Student: The target is dephospho-CoA kinase from Prevotellaceae, possibly just one domain: MSYSQTAQLELMNAAANVTSQADLDALRLTLSLFFADLAQRAIDRMWDEGTFNQAKLDELRGQHLRTPYRTI

The starting binder is a nanobody: QVQLVESGGGLVQPRGSLRLSCAASGFTEIILFMSWYRQAPGKEREMVSTIRKNGDRTNYSDSVKGRFTISRDNAKNTVYLHMNSLKPEDTAVYYCNAFTLYGNPWGQGTQVTVSS

Where do they meet?

Tutor: On a mostly helical site. The nanobody's CDR1 and CDR3 loops cover a largely hydrophobic target surface including A36, I43, W47, F52 and L57. CDR2 reaches the target's acidic D44 and D48, while CDR3 hydrogen-bonds to its S32 and R61. Numbering is sequential along each chain, not by an antibody scheme. All structures and binding changes here are predictions, not measurements.

Student: The first trial is E29->F/N97->D/F99->V/L101->Q. What do the original residues touch?

Tutor: E29 meets target L33, and N97 hydrogen-bonds to target R61. F99 contacts target I43, L60, R61 and H64, and L101 target S32, F35 and A36. Computed binding goes down sharply, with no reliable pose. Lost hydrophobic packing may contribute, but no single substitution can be blamed.

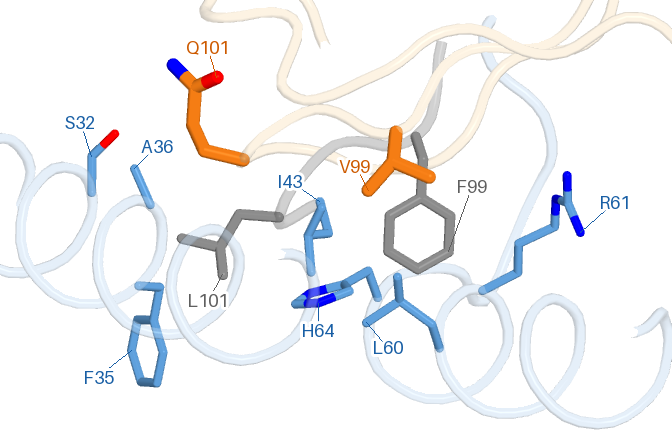
L101->Q and F99->V near target F35, I43 and R61, with old side chains gray, new ones orange and target residues blue. Here and below, any dashes link polar atoms that lie close in one sampled model; the text counts only contacts that most of the models share.

Student: And F33->L, where the ring lies against target I43, W47, F52 and L57?

Tutor: The modelled interface holds level. Leucine reaches the same partners, suggesting that aromaticity is dispensable here. The starting sequence remains the working design.

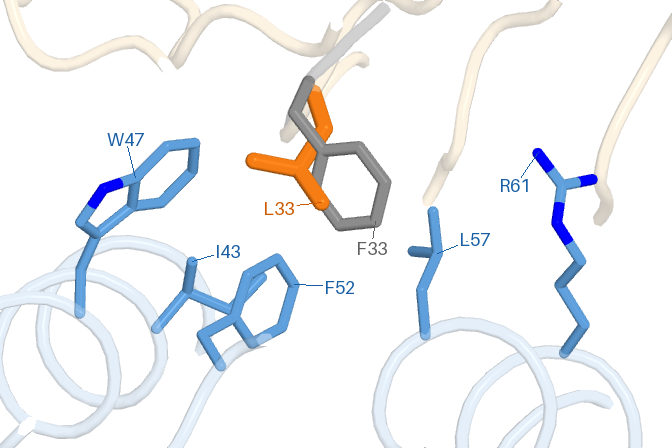
F33->L beside target I43, W47, F52 and L57.

Student: What about R57->Y/A98->L/F99->L/Y102->F?

Tutor: R57 rests on target W47 and salt-bridges to D48, A98 has no stable contact, and F99 sits by target I43 and L60. Y102 touches target Y69 and hydrogen-bonds to S32. The modelled interface deteriorates greatly, and the binder's placement becomes uncertain. Losing both polar links could matter, though the substitutions' effects can't be separated.

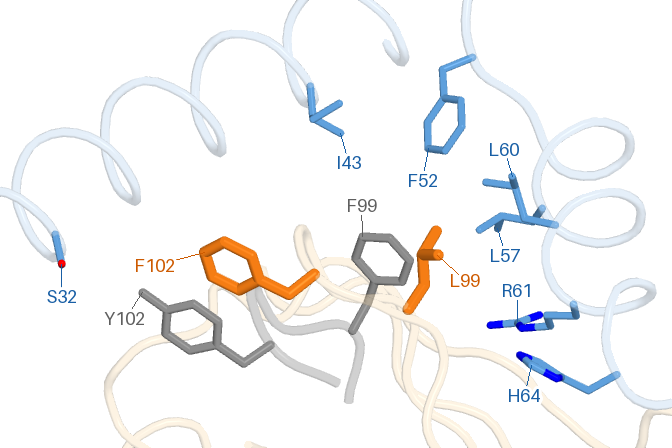
F99->L and Y102->F with target S32, I43, L60 and R61.

Student: How does L32->Y/R52->N/R57->Y/N59->M fare?

Tutor: L32 contacts target A36, A39, Q40 and I43. The arginines touch target W47 and pair with D44 and D48, and N59 hydrogen-bonds to target F52's backbone. Computed binding goes far down, leaving no trustworthy pose. Crowding by tyrosine or losing both salt bridges may be responsible.

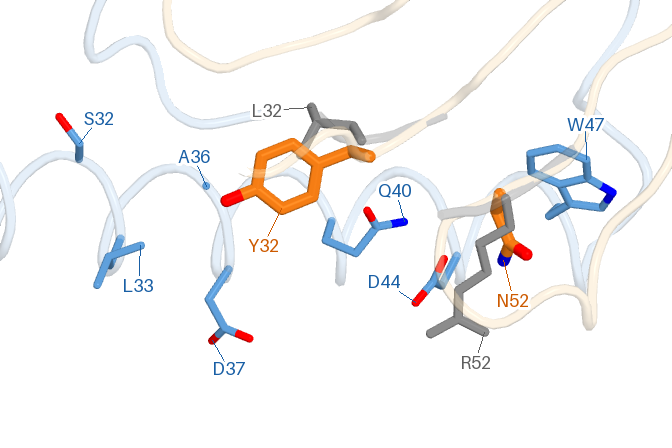
L32->Y and R52->N, overlaid on the earlier pose, near target A36, Q40, D44 and W47.

Student: Y102->W replaces the partner of target S32 and Y69. What follows?

Tutor: Computed binding is essentially unchanged. Tryptophan only grazes those residues, so tyrosine's hydrogen bond seems not to be essential.

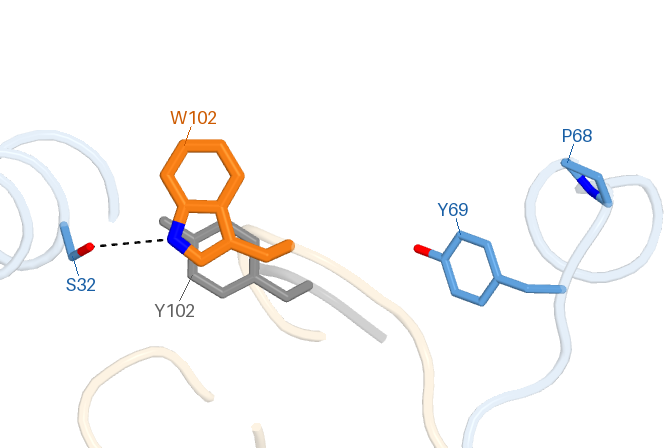
Y102->W near target S32, P68 and Y69.

Student: And N97->G, at a hydrogen bond to target R61?

Tutor: The modelled interface is about as good as before. Glycine makes no lasting contact, which suggests that bond contributes little.

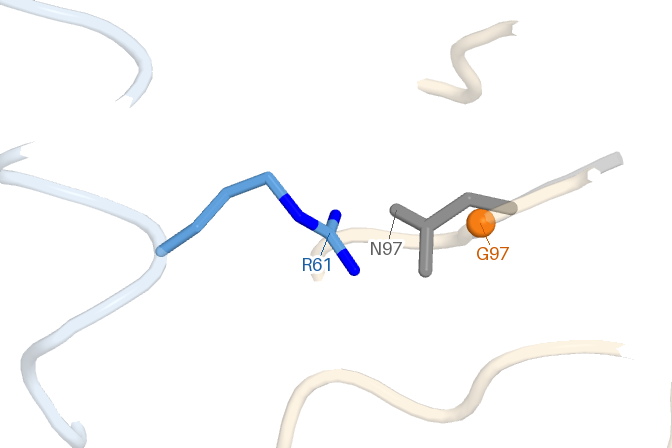
N97->G beside target R61.

Student: What of L101->K, where leucine meets target S32, F35 and A36?

Tutor: Computed binding goes down steeply, and no dependable pose emerges. A charge is probably costly on this largely nonpolar patch. The working design is still the original.

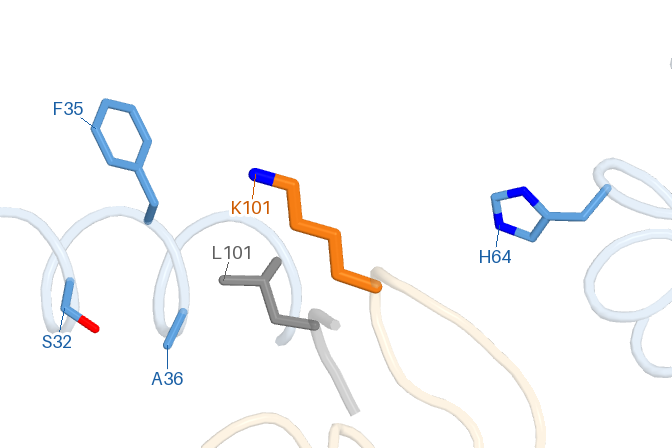
L101->K with target S32, F35, A36 and H64.

Student: N54->T changes a CDR2 residue with no stable target contact. What happens?

Tutor: The modelled interface improves, and T54 enters the working design. Threonine has no stable contact either. Elsewhere, N59 gains target W47 and L101 loses target A36, but these shifts don't clearly explain the result.

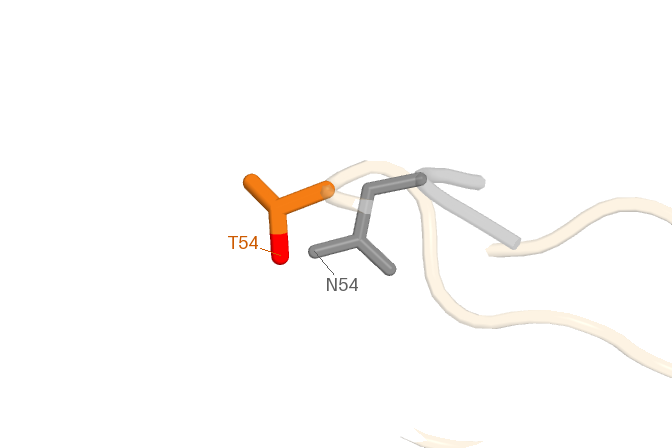
N54->T, with no target residue close enough to draw.

Student: And R52->D, where arginine touches target W47 and salt-bridges to D44?

Tutor: Computed binding goes down. Aspartate keeps the W47 contact but puts a negative charge beside target D44, so repulsion is the likely cause. Binder L32 also loses target Q40.

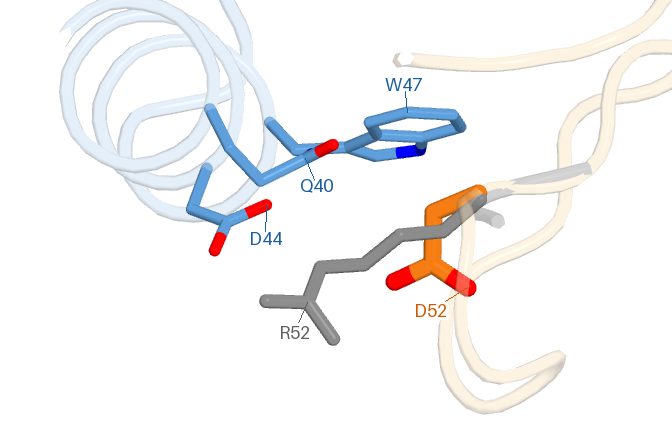
R52->D, with the old binder overlaid on the new pose, near target Q40, D44 and W47.

Student: N59 now lies against target W47. What does N59->Y do?

Tutor: The modelled interface deteriorates. Tyrosine meets target F52 and N53, and the pose shifts. Although the binder gains hydrogen bonds to target R61, its F33 loses target W47 and F52, and F99 loses target L57. The larger ring may displace the central packing.

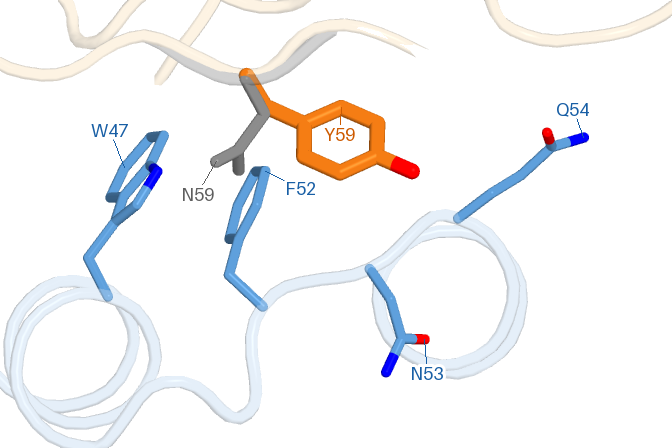
N59->Y, with the old binder overlaid on the new pose, near target W47, F52 and N53.

Student: How about Y102->L, where tyrosine hydrogen-bonds to target S32?

Tutor: Computed binding goes down a long way, with no reliable placement. Since tryptophan is tolerated, a large aromatic side chain may matter more than the hydroxyl.

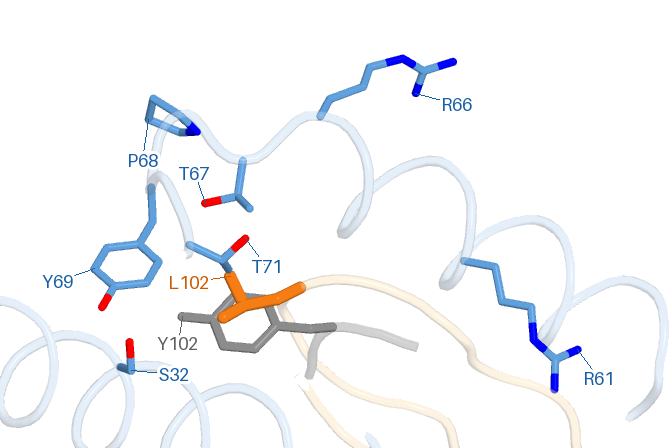
Y102->L with target S32, R61, P68 and Y69.

Student: And L32->N, amid target A36, A39, Q40 and I43?

Tutor: There is no appreciable change in computed binding, so the working design keeps leucine. Asparagine still touches target I43 and hydrogen-bonds to Q40 and the A36 backbone, which plausibly offsets the lost packing.

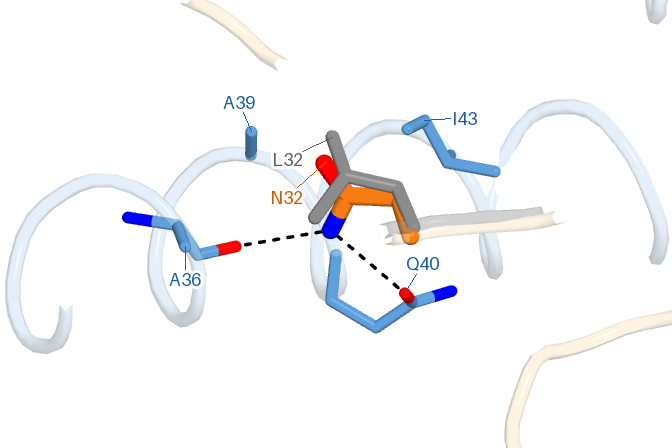
L32->N among target A36, A39, Q40 and I43.

Student: F33->Y adds a hydroxyl to the ring facing target I43, W47, F52 and L57. With what result?

Tutor: The modelled interface deteriorates. Tyrosine retains those partners and hydrogen-bonds to target Q40, but binder L32 loses target A39 and I43, and T50 loses target W47. Accommodating the hydroxyl may cost more than the new contacts return.

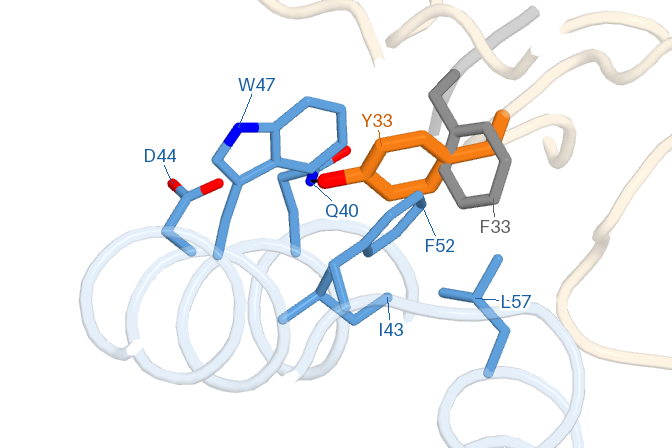
F33->Y beside target Q40, I43, W47 and F52.

Student: What about R52->L, again replacing the arginine at target D44 and W47?

Tutor: Computed binding goes up, and L52 joins T54 in the working design. Leucine lies against target I43, W47 and F52, while T54 now touches target Q40 and hydrogen-bonds to D44. Binder F33 and T50 give up some packing. Leucine probably compensates for the salt bridge by covering hydrophobic surface, without aspartate's repulsion.

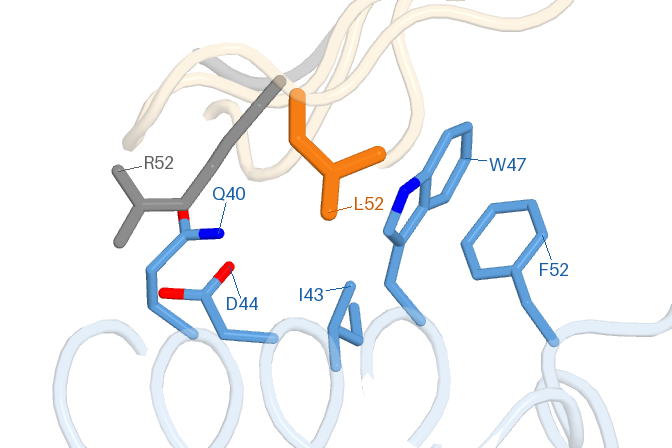
R52->L with target I43, D44, W47 and F52.

Student: And T54->D, now that threonine engages target Q40 and D44?

Tutor: Computed binding stays about level, and threonine is retained. Aspartate makes no persistent contact, so threonine's hydrogen bond is unlikely to be decisive.

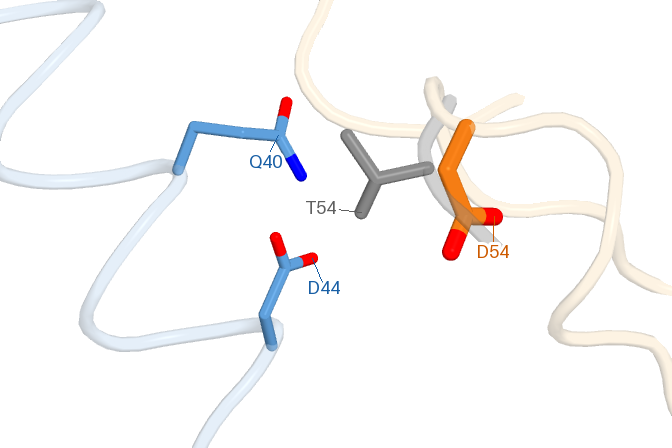
T54->D near target Q40 and D44.

Student: G103 only brushes target R61. What comes of G103->F?

Tutor: The modelled interface deteriorates. Phenylalanine's backbone hydrogen-bonds to target R61, so the contacts don't explain the loss. The ring might be awkward for the loop to accommodate.

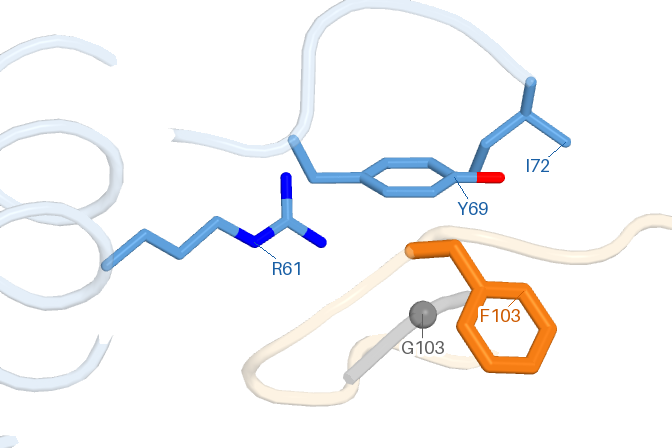
G103->F near target R61, Y69 and I72.

Student: How does L32->N/F99->W/L101->I/G103->E compare?

Tutor: In the working design, L32 contacts target A36, A39, Q40 and I43, and F99 target I43, L57 and R61. L101 touches target F35, A39 and H64, with a backbone hydrogen bond to R61, which G103 skims. Computed binding goes up, and all four substitutions are kept.

N32 hydrogen-bonds to target Q40 and the A36 backbone, and W99 keeps phenylalanine's partners. I101 retains the backbone bond and meets target A39, L60, R61 and H64. E103 hardly reaches target R61, so no salt bridge is evident. A snugger CDR3 is a plausible reason, since L32->N alone is neutral in the earlier trial, but no single substitution can take the credit.

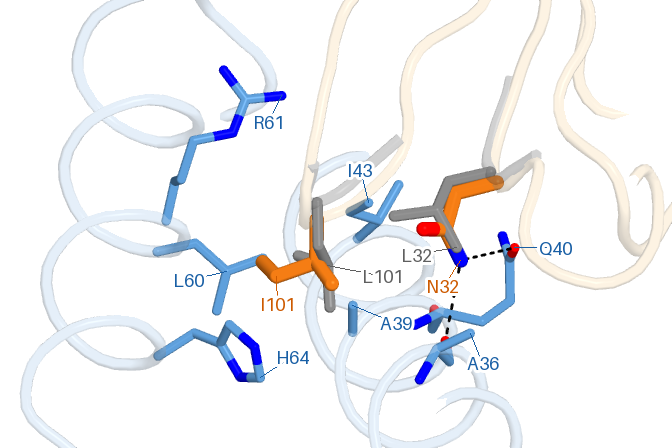
L101->I and L32->N with target A36, Q40, L60, R61 and H64.

Student: Which design comes out best overall?

Tutor: The one carrying L32->N/R52->L/N54->T/F99->W/L101->I/G103->E. Its computed binding is far above the start's, with moderate confidence in the modelled interface. Its sequence is: QVQLVESGGGLVQPRGSLRLSCAASGFTEIINFMSWYRQAPGKEREMVSTILKTGDRTNYSDSVKGRFTISRDNAKNTVYLHMNSLKPEDTAVYYCNAWTIYENPWGQGTQVTVSS

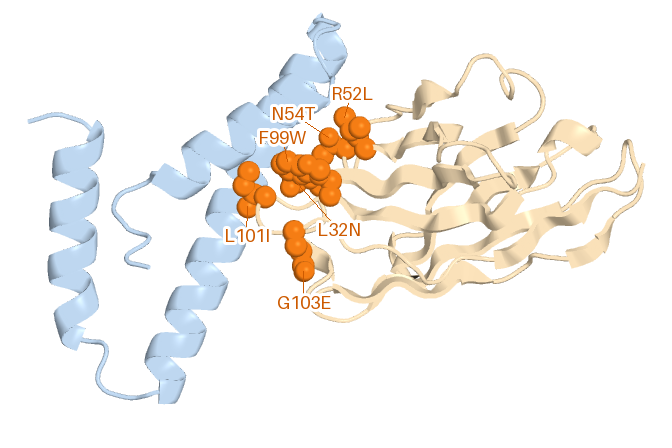
The whole final complex, with the target pale blue, the binder pale orange and side chains that differ from the start as orange spheres.

Student: So what does this target want from a binder?

Tutor: The predictions favor hydrophobic side chains at binder positions 33, 52 and 99, covering target I43, W47, F52 and L57. They also favor an aliphatic residue at 101 and a large aromatic at 102. Around that core, binder N32 and T54 hydrogen-bond to target Q40, R57 pairs with target D44 and D48, and the CDR3 backbone holds target R61. Position 32 accepts leucine too, and R57 is never changed alone, so its importance is uncertain.

The predictions disfavor aspartate at 52, lysine at 101, leucine at 102, tyrosine at 33 or 59, and phenylalanine at 103. An extra hydrogen bond appears to be a poor trade when it disturbs the hydrophobic packing.